Mutating a minibinder against a bacterial glutamine amidotransferase domain-containing protein

The target is a bacterial glutamine amidotransferase domain-containing protein, or possibly one domain of it: MYLLVDNYDSFTWNIYHYLSSFNVKVEVKRNDKLNIIDINNKQYHGIVFSPGPGKPENAGEMMKIINIYQGIIPMMGICLGHQAIAACFGAKIIKMKKVMHGKTDIINIIKKNNILKNVSNQFIATRYHSLEVSKKLLPLSIEVSAKTKSNNIMAIKIKNKNIYGLQFHPESIATEKGKVFFKNFINICNLNKRKNNEL

The starting minibinder is: LKEEIELYKKLIRQKEEAENEEEGDRAHQKIARLLMSVHRNTNDPEVKKLVMEGYEILLAVTIRKRKEFIRQEQ

Predicted structure:
Amino acid sequence: MYLLVDNYDSFTWNIYHYLSSFNVKVEVKRNDKLNIIDINNKQYHGIVFSPGPGKPENAGEMMKIINIYQGIIPMMGICLGHQAIAACFGAKIIKMKKVMHGKTDIINIIKKNNILKNVSNQFIATRYHSLEVSKKLLPLSIEVSAKTKSNNIMAIKIKNKNIYGLQFHPESIATEKGKVFFKNFINICNLNKRKNNEL
Amino acid sequence: LKEEIELYKKLIRQKEEAENEEEGDRAHQKIARLLMSVHRNTNDPEVKKLVMEGYEILLAVTIRKRKEFIRQEQ
Repeated sequence: MYLLVDNYDSFTWNIYHYLSSFNVKVEVKRNDKLNIIDINNKQYHGIVFSPGPGKPENAGEMMKIINIYQGIIPMMGICLGHQAIAACFGAKIIKMKKVMHGKTDIINIIKKNNILKNVSNQFIATRYHSLEVSKKLLPLSIEVSAKTKSNNIMAIKIKNKNIYGLQFHPESIATEKGKVFFKNFINICNLNKRKNNEL
Repeated sequence: LKEEIELYKKLIRQKEEAENEEEGDRAHQKIARLLMSVHRNTNDPEVKKLVMEGYEILLAVTIRKRKEFIRQEQ
């Protein structure tokens, strides 16, 4: 079973649909309608954090969940969720000079990992954000996986953890092969479950 | 329960005293699993309240230690 944390996002249904298309159970919970104990009762295989408005620190229980379950349950954050993951691991979230209003852009992979498996080194994705992860004083625990030509951070991985962030919108119809990112996350979660059972 | 409280105190101290992320992560996982186990094995609202306090302390320590490790990097 997978948890989808909805940050009051208009496109949470698209995320739900992509995850569910792989024949997995998905439970959707709003960021202020759950607590850290509720997650304990369900033993989720993975957690996905949706896009949403505003700053990550104002998104209900999201950052508490990230801090408590880090290294225990695999996580993937999208847009606001990506920013929340980065912030929990000590990155600064800054305002962009130029707001992205649902425009496509070219994303370049700079460090390959399991969330980017079977993705072209250069691909088109939808960007829809006014905030971004700052490059300045980026903690060593945060590995940058993808960027734009302008050096905007577009994907991260937390070192030695199954925790991934995507600043772009893989759930958008304008994102090239967006479904692959959800398949890759499910595979990451399946490998994590198998490893825990062997121990 | 008394044994679990003693173990929790020992593990939280290990996380507080961690010198690097790896040591901290190992303690963190043990603390979270202990809290999960205690919560699953009780219907006592007072014990559930203690588990919640345990999570709140773990959260505070996690945030504090991350700031400490980042300062060491910089």

All structures and effects on binding described here are computed by a model that predicts and assesses the interface, and none is measured.

Trial 1 makes K15F in helix 1 of the binder and is predicted to be neutral. Neither lysine nor phenylalanine keeps a steady contact with the target, which probably explains why swapping a charge for an aromatic ring matters so little. The starting design remains the incumbent, the best design so far.

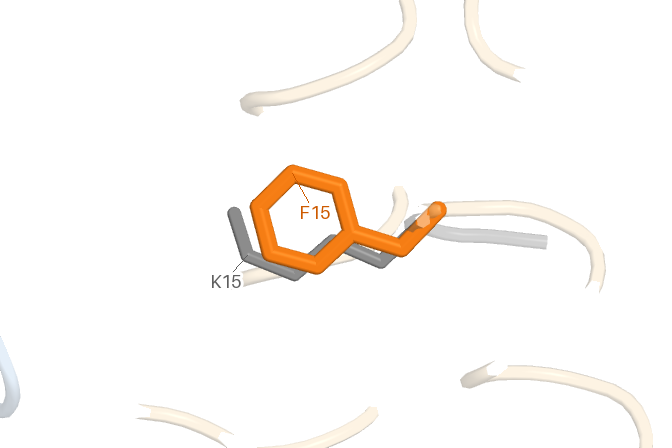
Binder mutation K15F, with no target residue near enough to draw; close-ups show the old side chain in gray, the new one in orange and target residues in blue. Each close-up shows one of several predicted models, with close polar atoms joined by dashes; the description keeps to bonds found in a majority of the models.

Trial 2, M52K/I70L in helix 3, is expected to enhance affinity. M52 lies against target I36 and I37, whereas K52 touches only I37. L70 meets target G90 and P139, as isoleucine did. Elsewhere, the backbone of binder M36 loses its hydrogen bond to target N40. Leucine may fit the target's loops better, but the contacts do not explain the gain, and neither mutation can be credited alone. Both pass into the new incumbent.

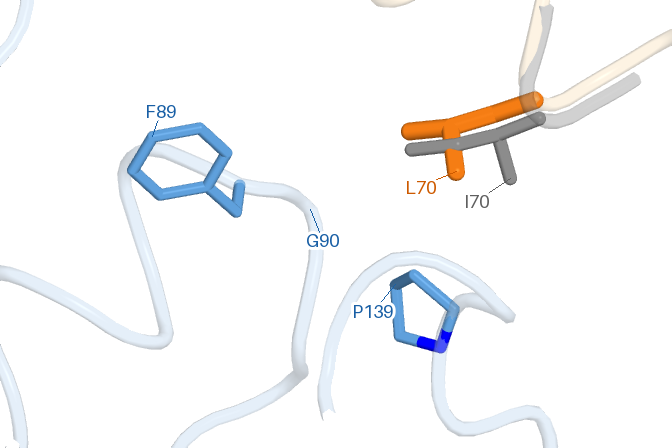
Binder mutation I70L with target F89, G90 and P139.

Trial 3 combines K52E/L59R in helix 3 and is predicted to bind far worse. Position 52 still touches target I37 after its charge is reversed. L59 rests against target K64, N67 and I68, and arginine gives up N67 while placing a positive charge beside K64. Repulsion there is a plausible cause, though E52 may share the blame. Neither mutation is kept.

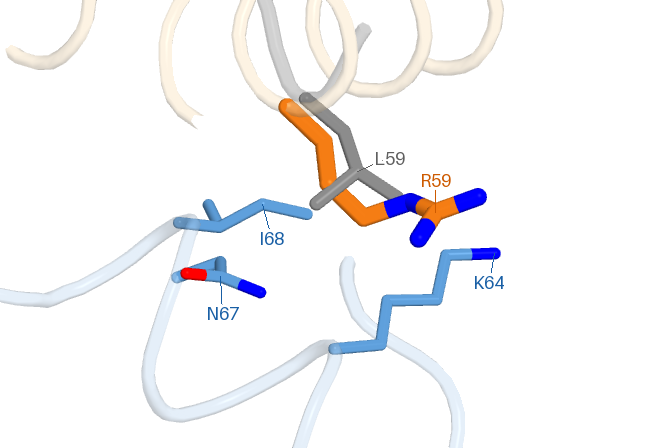
Binder mutation L59R with target K64, N67 and I68.

Trial 4, A32K/L58H, scores far below the incumbent. In helix 2, the small A32 touches target I72; lysine also reaches I68 and Y69 and hydrogen-bonds to target N40. In helix 3, histidine keeps leucine's contact with target I68. Both mutations put polar groups against a hydrophobic patch, and the cost of shielding them from water may outweigh the added contacts.

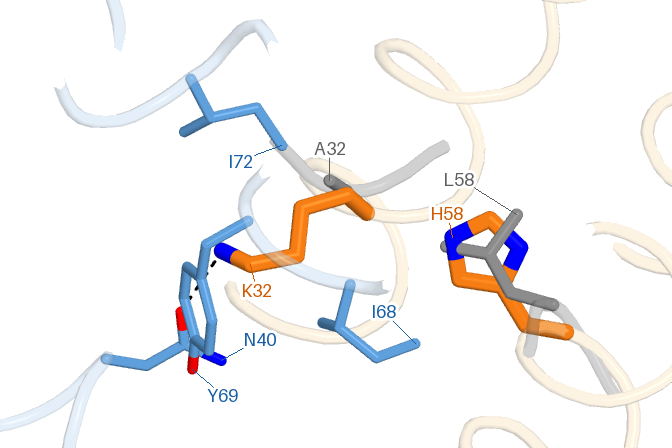
Binder mutations A32K/L58H with target N40, I68, Y69 and I72.

Trial 5 introduces H39N in helix 2, with no expected change in affinity. Histidine leans on target I37 and hydrogen-bonds to N40 and N41. Asparagine loses I37 and only touches N40, but keeps the bond to N41, suggesting that a smaller polar side chain suffices here. The incumbent retains H39.

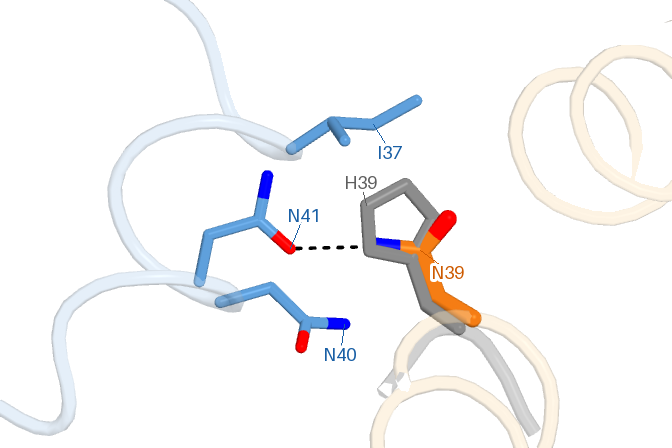
Binder mutation H39N with target I37, N40 and N41.

Trial 6, H28F/E73D, gives a far poorer predicted binder. In the incumbent, H28 of helix 2 sits against target I68 and Q70 and hydrogen-bonds to the I68 backbone, while E73 of helix 3 bonds to the backbone of target L140. The variant cannot be placed reliably on the target, so its contacts are unknown. Both bonds may be at risk, since phenylalanine lacks a polar group and aspartate has a shorter reach.

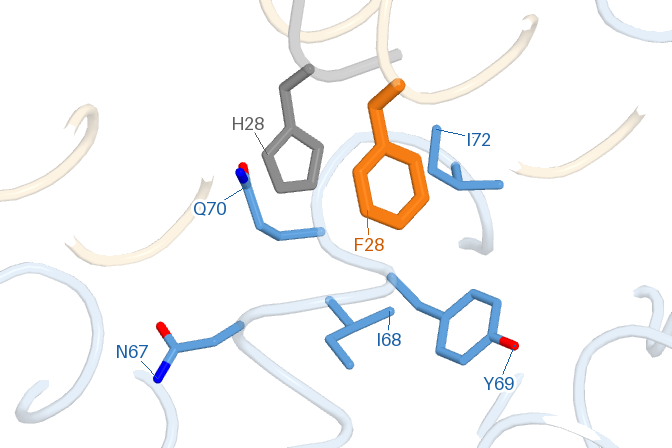
Binder mutation H28F with target N67, I68, Y69, Q70 and I72.

Trial 7 pairs M36Y/R66W and is predicted to be strongly deleterious. M36 in helix 2 touches target N40 and I72, and R66 in helix 3 hydrogen-bonds to target Q70 and lies against F89. The modelled complex is too uncertain to show what replaces these contacts. The bulky rings may not fit where flexible chains did, but their effects cannot be separated.

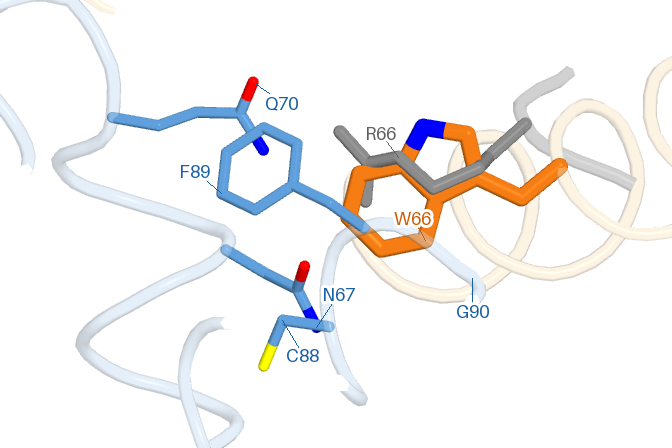
Binder mutation R66W with target N67, Q70, C88, F89 and G90.

Trial 8 makes E73D alone and is expected to reduce affinity. Aspartate still touches target L140 but loses the hydrogen bond to its backbone, probably because it is one methylene shorter. The drop is smaller than in trial 6, which suggests that H28F added harm of its own there. E73 stays.

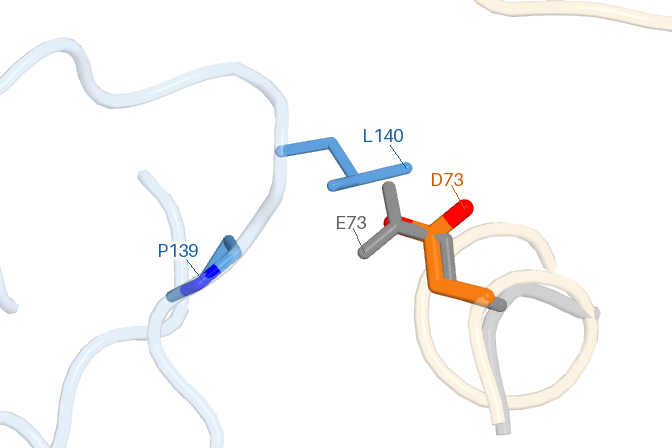
Binder mutation E73D with target P139 and L140.

In trial 9, L35A/R66K is predicted to bind far worse than the incumbent. Position 35 in helix 2 only grazes target N40, as either leucine or alanine. K66 keeps arginine's contacts with target Q70 and F89 and adds hydrogen bonds to N67 and the C88 backbone, while binder H28 loses touch with Q70. These contacts do not explain so large a loss. L35 might support the binder's own fold, or arginine's broad charged tip might matter.

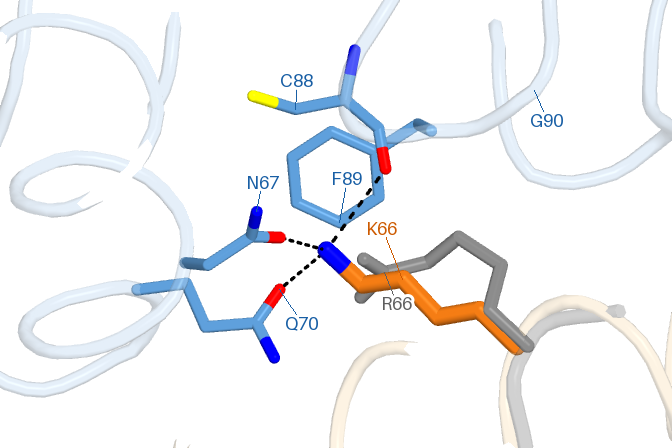
Binder mutation R66K with target N67, Q70, C88, F89 and G90.

Trial 10, E21T/R33S in helix 2, is expected to reduce affinity sharply. Position 21 has no stable target contact before or after. R33 hydrogen-bonds to target N196, whereas the short serine holds no steady contact. That lost bond may contribute, as may the weaker tendency of threonine and serine to form helices.

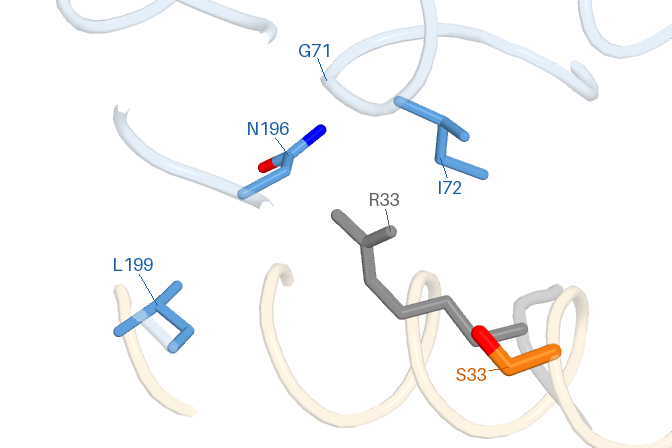
Binder mutation R33S with target G71, I72, N196 and L199.

Trial 11, M36E, scores about level with the incumbent and is not adopted. Glutamate stays against target N40 but drops methionine's contact with I72, so that hydrophobic contact appears dispensable. Binder H28 again loses touch with target Q70, making the same change an unlikely explanation for trial 9.

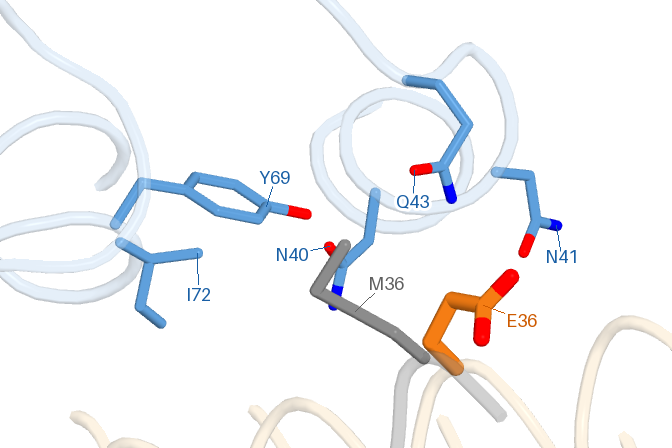
Binder mutation M36E with target N40, N41, Q43, Y69 and I72.

Trial 12 makes L58V and yields a poorer predicted binder. Leucine sits against target I68, which the shorter valine hardly reaches. Being hydrophobic is apparently not enough here, as the side chain must also span the gap. L58 is retained.

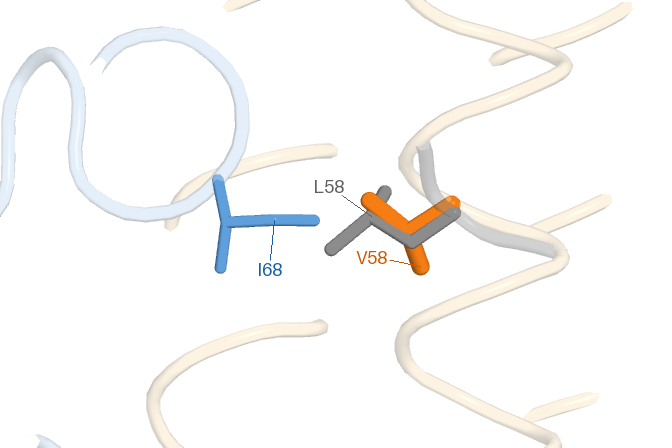
Binder mutation L58V with target I68.

Trial 13, A32V, is predicted to be beneficial. Valine keeps alanine's contact with target I72 and extends to Y69, although binder H28 no longer touches target Q70. The added methyl groups probably fill space over the hydrophobic patch. Lysine also reached Y69 in trial 4, but brought a charge and came with another mutation. V32 joins K52 and L70 in the incumbent.

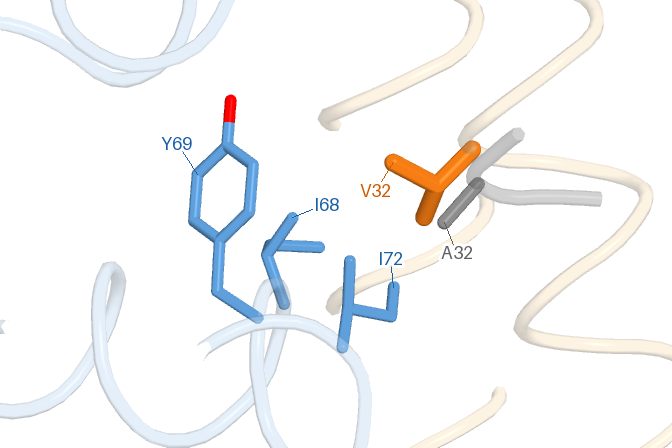
Binder mutation A32V with target I68, Y69 and I72.

Trial 14 combines Y55F/L70F in helix 3 and scores below the incumbent. F55 keeps tyrosine's contacts with target I36, I37 and I68 but, lacking the hydroxyl, loses the hydrogen bond to target N40. L70 touches target P139, and F70 reaches L137 as well. Binder V32 also parts from target Y69. This trial alone cannot assign the loss to either mutation.

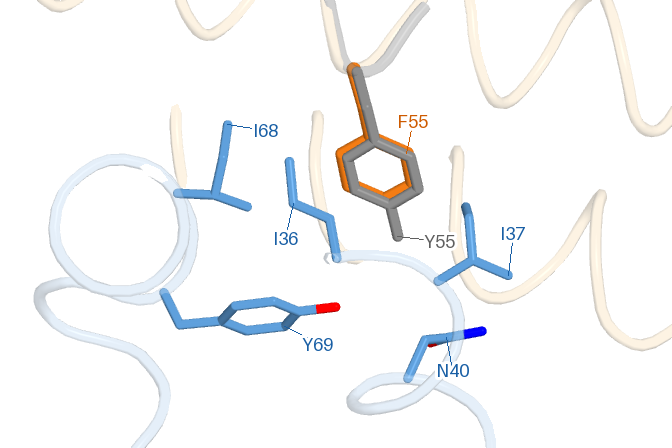
Binder mutation Y55F with target I36, I37, N40, I68 and Y69.

Trial 15 makes L70F alone, and the variant is predicted to bind worse. The ring again adds target L137 to the contact with P139, and binder R66 gains contacts with target N67 and C88. These gains do not explain the decline; the ring may simply fit the loop less comfortably than leucine. L70F could therefore account for trial 14 without any harm from Y55F.

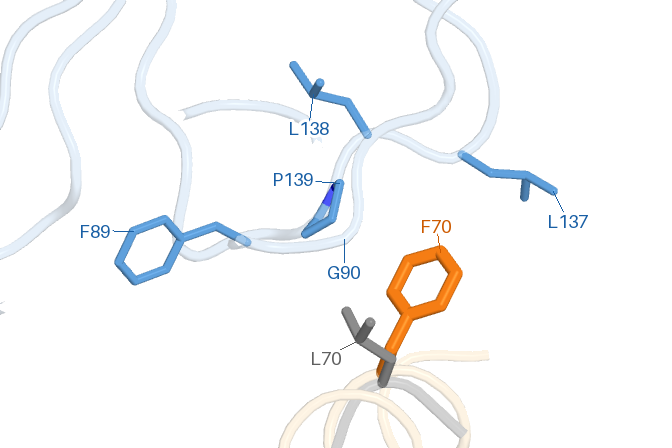
Binder mutation L70F with target F89, G90, L137, L138 and P139.

Trial 16, Y55I, is predicted to be neutral. Isoleucine preserves the contacts with target I36, I37 and I68 but cannot hydrogen-bond to N40. Nearby, binder M36 gains target I37 and binder V32 loses target Y69. Hydrophobic cover seems to matter more at position 55 than the ring or its hydroxyl. The incumbent keeps Y55.

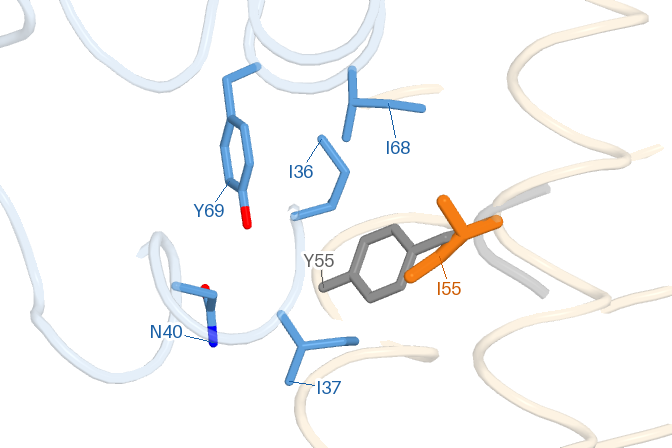
Binder mutation Y55I with target I36, I37, N40, I68 and Y69.

The best design overall carries A32V/M52K/I70L, has a confidently modelled interface and is predicted to bind far better than the start: LKEEIELYKKLIRQKEEAENEEEGDRAHQKIVRLLMSVHRNTNDPEVKKLVKEGYEILLAVTIRKRKEFLRQEQ

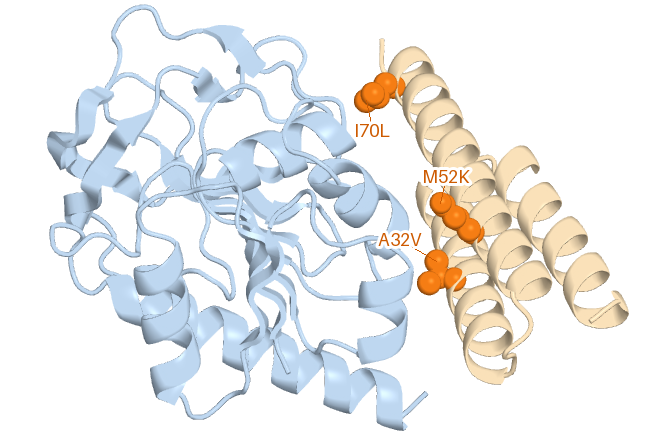
The whole final complex, with the target in pale blue, the binder in pale orange and the side chains that differ from the start as orange spheres.

The predictions favor a binder whose helices 2 and 3 cover target I36, I37, I68, Y69 and I72 with closely fitting hydrophobic side chains. On the binder, that means valine at 32, leucine rather than valine at 58, and tyrosine or isoleucine at 55. The best design also has leucine at 59, beside target K64, and at 70, where it is preferred to phenylalanine against target P139.

Around this core, the favored design offers polar groups to the target's backbone: binder H28 to I68, Q29 to G71, R66 to C88 and E73 to L140, the last apparently needing glutamate's full length. Binder E21 and D25 form salt bridges with target K161, while binder positions 15, 36 and 39 tolerate phenylalanine, glutamate and asparagine, respectively. The predictions argue against shortening binder residues 58 or 73. On the weaker evidence of paired mutations, they also argue against positive charge at 32 or 59 and against replacing binder H28, R33 or R66. Added contacts alone are a poor guide to predicted affinity, since several variants gain them and still score below the incumbent.